User: The target is a nuclear transport factor 2 family protein from Sphingobacteriaceae.

Target sequence: MKRITLIILAFIYVSAYGQTKDEYKVLIDSAITMQKATYGPDIYLIDEKDQPYTPMSDELTRKFKYISVYDKRNKKRLKKGINAWKILPTMNGSKLTINIIDFIITYQKNNYTFGNRGGATVVFEYTRNSNKWVLLSTKWSGL

Starting minibinder: MLYRVTVYNPDDPDKRDEYTASQFVRKDGKLNVYYNFRPDDGTLFPRLLTTIDDSIRYVIEEL

A model of the two together, with the target as the first chain:
């Protein structure tokens, strides 16, 4: 009896966690596609820790490159400079704000310079009445 | 007003990250680092560049 209860709780927990994670990545994918006019052939996607960010969809994943910024094996590439989009999702209440910062990242003498070239801020809101996320706003900037 | 922000790696004091920023907000044990840009409508909009945990050493210098 107790074992059956624990198994049921474990299944519920895993299912809820998986759905929440998939929902966020789908919204981030959507935000990334709203910047498709700024796509270049050599854009690297990085997360909030400057590690590789992999999109949810395989189609979108194939359009970008991926790098671990602080890996010493990448220093030569970083000395030349890379174009990177840093993905910063922030949840506040029912609003998901996705900041996508367009950086040029260079490395010189133990210094990583994150040169801001613009980006996008995309806001989604979860509506309890319809149980779906709705696009509230987009703000774009370039140089 | 622009600032240079230098963020130091706690495990490697010679390694650092550098940003140019215009606004800072301390919240929930972190420093939020913003760059304020002006879109077509002229309204100043702060975009988040990074967050720095309060345990991390950083220096802010006016440019």
């Amino acid at each position: 009896m107790k074992r059956i209860t624990l198994i049921i709780l474990a299944f519920i927990y895993v299912s809820a966690y998986g759905q929440t994670k998939d929902e966020y990545k789908v919204l981030i994918d959507s935000a990334i596609t709203m910047q498709k006019a700024t796509y270049g052939p050599d854009i690297y996607l990085i997360d909030e820790k400057d590690q590789p960010y992999t999109p949810m969809s395989d189609e979108l994943t194939r359009k970008f490159k991926y790098i671990s910024v602080y890996d010493k094996r990448n220093k030569k590439r970083l000395k030349k400079g890379i174009n990177a989009w840093k993905i910063l999702p922030t949840m506040n209440g029912s609003k998901l704000t996705i900041n996508i910062i367009d950086f040029i990242i260079t490395y010189q003498k133990n210094n990583y310079t994150f040169g801001n070239r613009g980006g996008a801020t995309v806001v989604f809101e979860y509506t309890r009445n319809s149980n779906k996320w709705v696009l509230l706003s987009t703000k774009w900037s370039g140089l | 007003m622009l600032y240079r922000v230098t963020v130091y790696n706690p495990d490697d004091p010679d390694k650092r990250d550098e940003y140019t920023a215009s606004q800072f907000v301390r919240k929930d044990g972190k420093l939020n680092v913003y760059y304020n840009f002006r879109p077509d409508d002229g309204t100043l909009f702060p975009r988040l560049l990074t967050t720095i945990d309060d345990s991390i050493r950083y220096v802010i210098e006016e440019l």

Every structure and binding outcome here comes from computation, not experiment.

The first design is L49A, at a binder leucine that rests against target I101, F103 and N116. Where does it land relative to the starting template?

Reply: Far below it in predicted binding, and no reliable pose emerges. Alanine probably leaves the hydrophobic surface of target I101 and F103 uncovered.

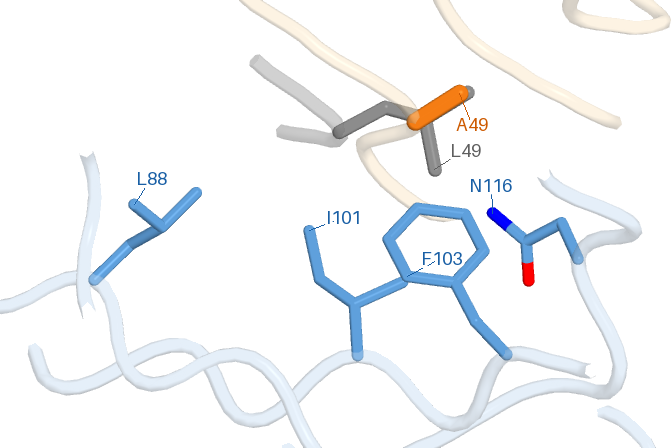
L49A beside target L88, I101, F103 and N116, with the old side chain gray, the new one orange and target residues blue. Only one of the repeated predictions is pictured each time, with dashes for its possible hydrogen bonds; only those that persist from model to model count as bonds in the text.

User: In K15H/F45D, the lysine only grazes target Y70, N110 and Y112, while the phenylalanine lies against target T121 and K139. Is the effect on affinity enhancing, neutral or detrimental?

Reply: Strongly detrimental, as predicted, with no dependable placement of the binder. Replacing a packed ring with a small, charged carboxylate is a plausible cause, though the mutations are not separated.

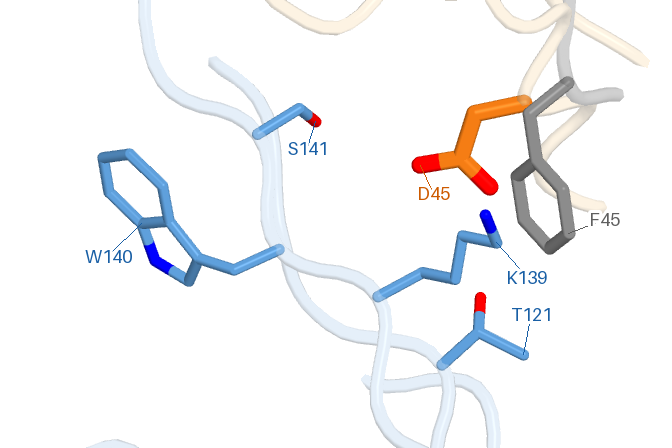
F45D, superposed on the template's pose, near target T121, K139, W140 and S141.

User: Binder D17 hydrogen-bonds to target Y70, touches F114 and sits near the like-charged D50. Binder L48 contacts target L88. Is binding preserved in D17E/L48F?

Reply: No, predicted binding is greatly reduced, and the pose is uncertain. Glutamate retains the negative charge and phenylalanine adds bulk, so either could contribute.

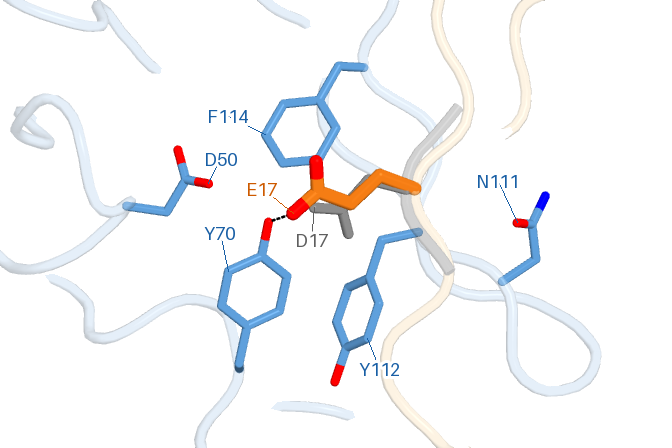
D17E with target D50, Y70, N111, Y112 and F114.

User: Y19T/F45L replaces two rings, the first against target F103 and F114, the second against target T121 and K139. Where does it land?

Reply: Far below the template in the predictions, without a trustworthy pose. The smaller side chains probably give up useful packing, but their shares of the loss are unknown.

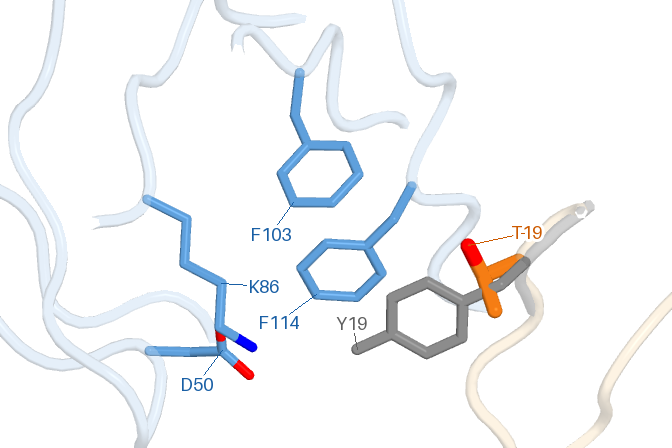
Y19T, overlaid on the template's pose, with target D50, K86, F103 and F114.

User: Binder D14, in a loop, brushes target N110, and binder F37 leans on target S141. How would you classify D14K/F37Y?

Reply: As highly detrimental to computed affinity. No convincing complex forms, and the sparse original contacts do not explain why a charge reversal and an added hydroxyl cost so much.

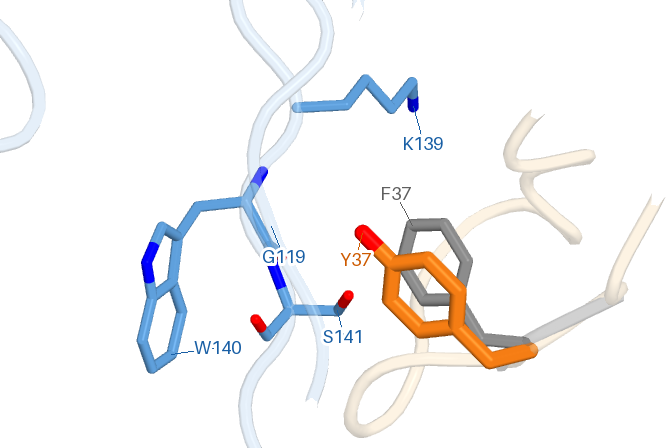
F37Y, placed on the template's pose, beside target G119, K139, W140 and S141.

User: K15I/D17R changes the lysine that skims target Y70, N110 and Y112, and the aspartate by target D50, Y70 and F114. Does binding hold?

Reply: It is predicted to hold and improve, so this becomes the template. I15 settles against target N110 and Y112, and R17 against target Y70, Y112 and F114. Binder R16 gains a hydrogen bond to the target K109 backbone, and binder P39 meets target K139. Removing repulsion near target D50 and adding nonpolar contact at position 15 may both help.

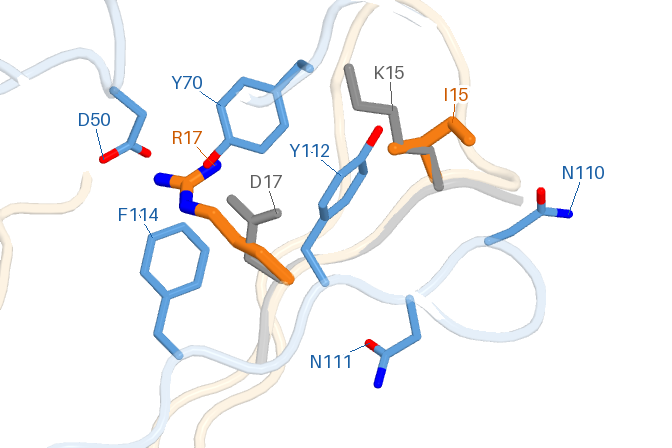
K15I/D17R among target D50, Y70, N110, N111, Y112 and F114.

User: D40G/L48F alters a loop aspartate that just reaches target W140 and the leucine on target L88. Where does it fall against the new template?

Reply: Far below it in modelled binding. F48 still touches target L88, but G40 has no lasting contact. Target K139 loses its salt bridge with binder D41 and its contact with binder P39, and binder R17 leaves target Y70. Glycine may loosen the loop, although L48F is also suspect, having appeared in another steep decline.

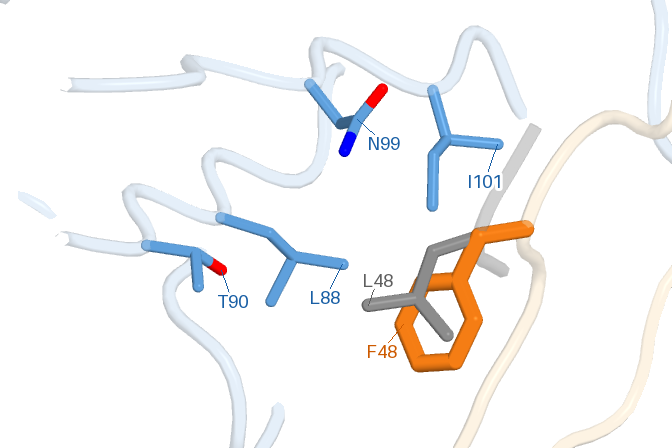
L48F near target L88, T90, N99 and I101.

User: Binder N9 has no stable contact. Binder R47 lies along target N99, I101, G119 and A120, hydrogen-bonding to T121, S141 and the backbones of G119 and K139. Is N9F/R47F enhancing, neutral or detrimental?

Reply: Enhancing for predicted affinity, and both mutations carry forward. F9 reaches target Y70, while F47 covers target G119, A120 and K139 through S141. Binder Y35, F37 and R38 gain contacts with target N116, R117 and S141 respectively, though binder R16 loses its bond to target K109. The added packing may offset the lost hydrogen bonds, but neither mutation can be credited alone.

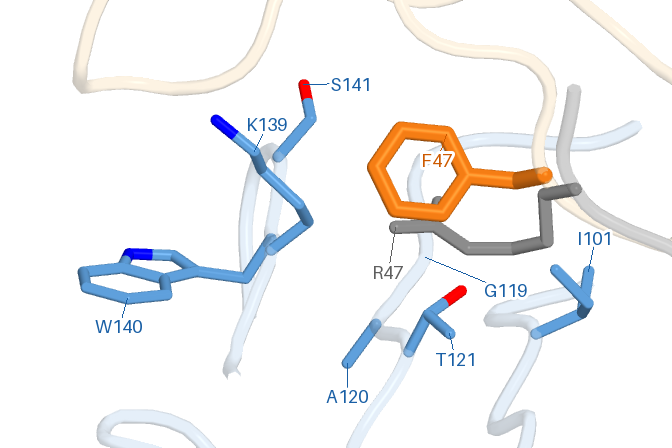
R47F against target I101, G119, A120, T121, K139, W140 and S141.

User: Binder P39 rests on target K139. Is binding preserved with P39V?

Reply: Preserved and improved, by prediction, making this the template. V39 contacts target W140, while binder F47 trades that tryptophan for target I101 and T121. Valine suits a strand better than proline and restores a backbone NH, which probably helps this segment fit the target.

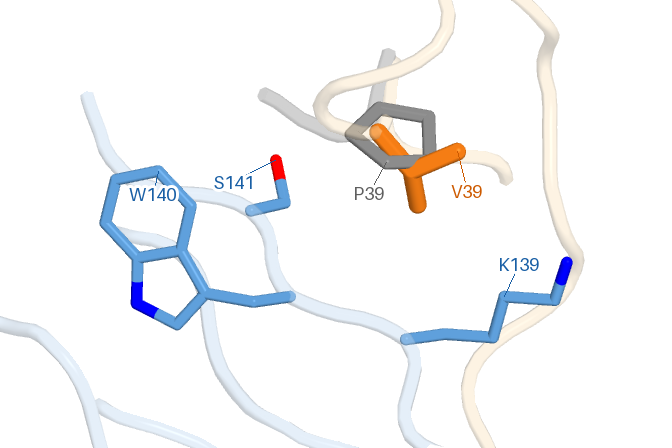
P39V beside target K139, W140 and S141.

User: Binder F47 now spans target I101, G119 through T121, K139 and S141, and binder L49 touches target I101, F103 and N116. Where does F47W/L49F land?

Reply: Below the template in computed binding. W47 gains target W140 but loses I101 and K139, and F49 loses target N116. Binder Y19, F45 and L48 also part from target F103, T121 and N99 respectively. Together, the larger rings seem to crowd out neighboring contacts.

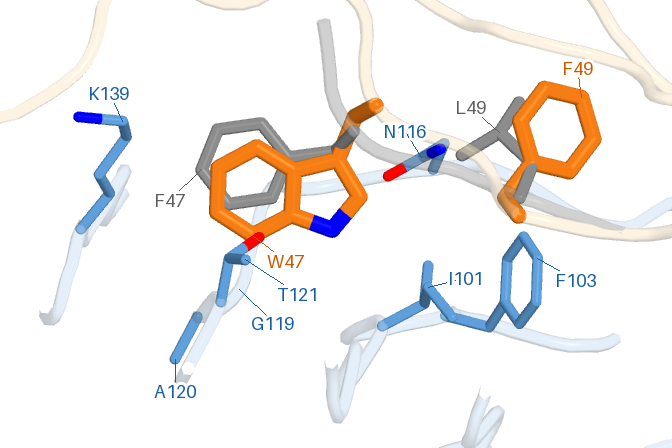
F47W/L49F with target I101, F103, N116, G119, A120, T121 and K139.

User: Binder I15 touches target N110 and Y112. Binder E18 contacts and hydrogen-bonds to target N111, and pairs backbones with Y112 and F114. How does I15V/E18Q affect affinity?

Reply: The predicted effect is neutral, so the template stays. Both replacements keep those contacts, although binder F47 slips off target T121. A smaller branched side chain and an uncharged amide appear adequate.

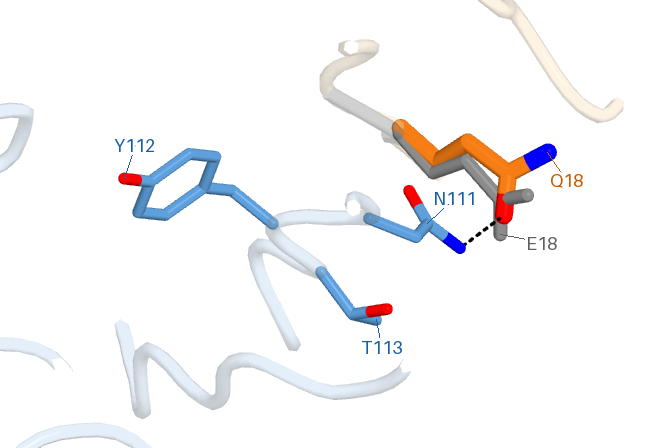
E18Q alongside target N111, Y112 and T113.

User: E18D/F37M shortens that glutamate by target N111 and replaces the ring now on target N116, G118 and S141. Is binding preserved?

Reply: Yes, essentially, in the predictions, and the template is unchanged. D18 keeps the backbone pairing and hydrogen-bonds to target N111 and T113. M37 retains target G118 and S141. Binder R17 gains contact with target Y112, while binder T20 loses a backbone bond to target N116. These small exchanges may cancel.

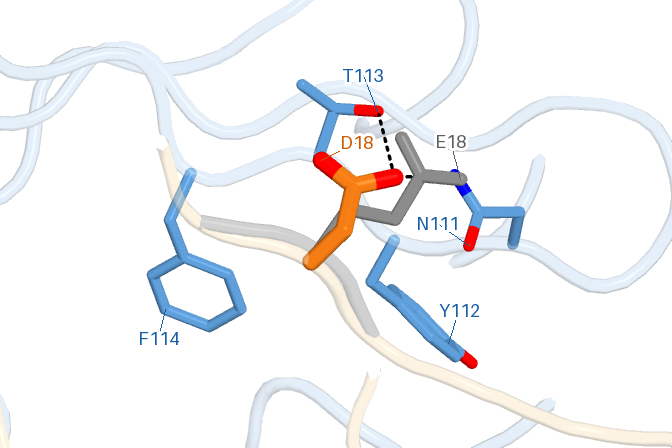
E18D with target N111, Y112, T113 and F114.

User: Binder F9 lies on target Y70, and the binder R38 backbone bonds to target S141. Where does F9I/R38G stand?

Reply: Below the template in expected binding. I9 makes no lasting contact, while G38 keeps the backbone bond. Binder E18 loses packing against target N111, though binder R16 and F47 pick up target K109 and W140 respectively. Glycine may make the strand too flexible, but its effect cannot be separated from losing the ring.

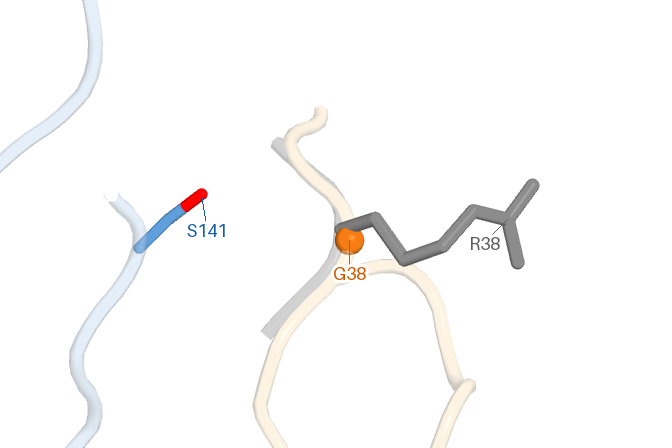
R38G next to target S141.

User: Binder R16 pairs backbones with target N110 and Y112 and touches N111, while binder D40 now pairs with target W140. How would you classify R16K/D40E?

Reply: Neutral for modelled affinity, so neither mutation is kept. Those contacts all persist, probably because most use the main chain. E40 adds packing against target W140 and a salt bridge to target K36, with no evident net benefit.

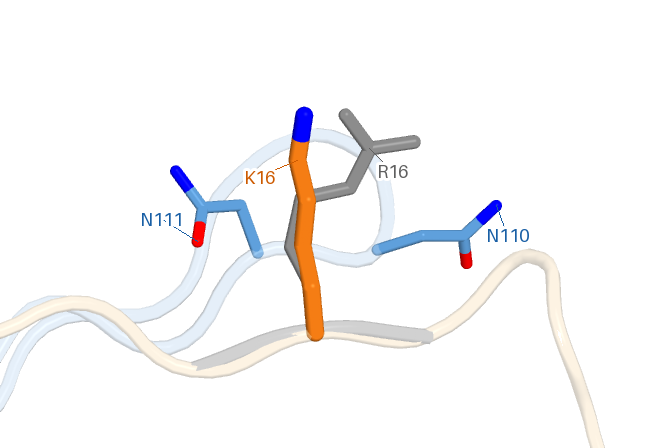
R16K beside target N110 and N111.

User: R17M/F47Y changes the arginine on target Y70 and F114 and the ring over the target patch around G119 and A120. Is binding maintained?

Reply: No, it is predicted to weaken. M17 keeps both partners, and binder R16 gains a bond to the target K109 backbone. Y47 hydrogen-bonds to the target K139 and W140 backbones, but its packing narrows to target I101, G119 and A120. Accommodating the hydroxyl may be costly, as may losing the positive charge at position 17.

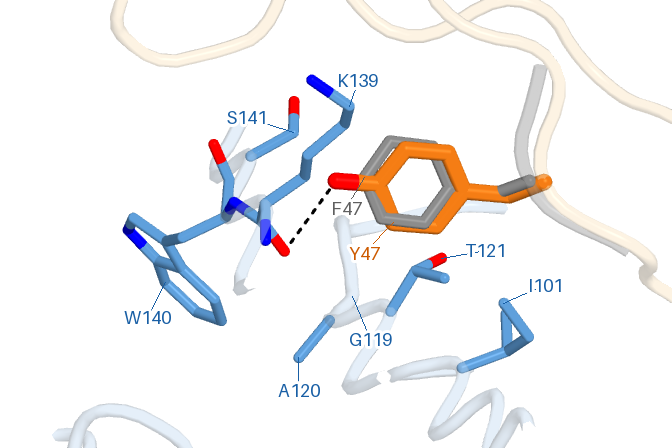
F47Y among target I101, G119, A120, T121, K139, W140 and S141.

User: F9D/F47R replaces the rings on target Y70 and on that same G119 patch. Where does it land?

Reply: On par in predicted binding, leaving the template in place. D9 has no stable contact. R47 lies along target N99, I101, G119 and A120 and hydrogen-bonds to T121, S141 and the K139 backbone. Binder V39 and D40 gain contacts with target K139 and W140, while binder R38, L48 and T50 each lose one. Arginine's polar network apparently offers an alternative fit, so neither ring is indispensable here.

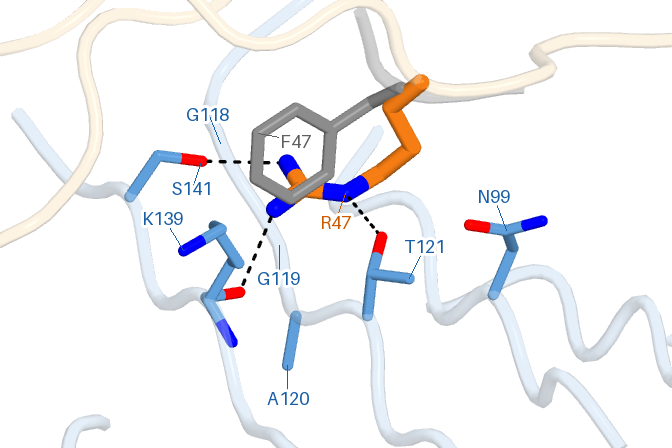
F47R with target N99, G118, G119, A120, T121, K139 and S141.

User: E18L removes the carboxylate that hydrogen-bonds to target N111. Is it enhancing, neutral or detrimental?

Reply: Neutral in computed affinity, so it is not carried forward. L18 rests against target N111 and T113 and keeps the backbone pairing, while binder R16 switches from packing to hydrogen bonding with target N111. The backbone seems to matter more than the side chain at position 18.

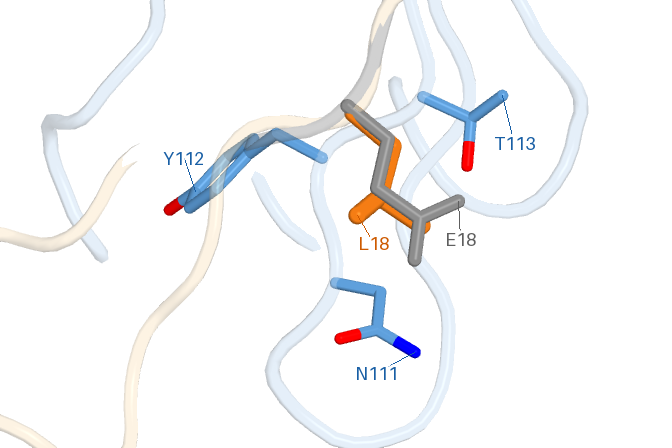
E18L near target N111, Y112 and T113.

User: Which design is best overall?

Reply: The one carrying N9F/K15I/D17R/P39V/R47F. Its predicted binding is far better than the start's, and its interface is confidently modelled.

Final sequence: MLYRVTVYFPDDPDIRREYTASQFVRKDGKLNVYYNFRVDDGTLFPFLLTTIDDSIRYVIEEL

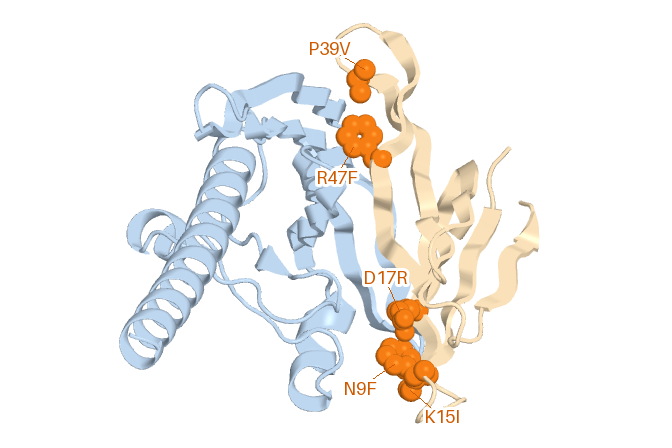
The final complex, with the target pale blue, the binder pale orange and side chains that differ from the start as orange spheres.

User: What does this target want from a binder?

Reply: The predictions favor a strand that pairs with target N110, Y112 and F114 through the backbones of binder positions 16 and 18, with considerable side-chain freedom at 18. Alongside it, they favor isoleucine or valine at 15, arginine over an acid at 17 near target D50, and probably an aromatic at 19 against target F103 and F114.

The clearest single-position preferences are leucine over alanine at 49, against target I101 and F103, and valine over proline at 39, against target W140. Binder position 47 covers target G119 and A120 with either phenylalanine or arginine. Binder F45 and L48 look worth retaining, while F9 offers a contact with target Y70 that is not essential.

The predictions argue against larger rings at binder positions 47 to 49, tyrosine at 37 or 47, smaller residues at 19 or 45, and glycine at 38 or 40. Those cautions come from paired mutations, so each remains tentative.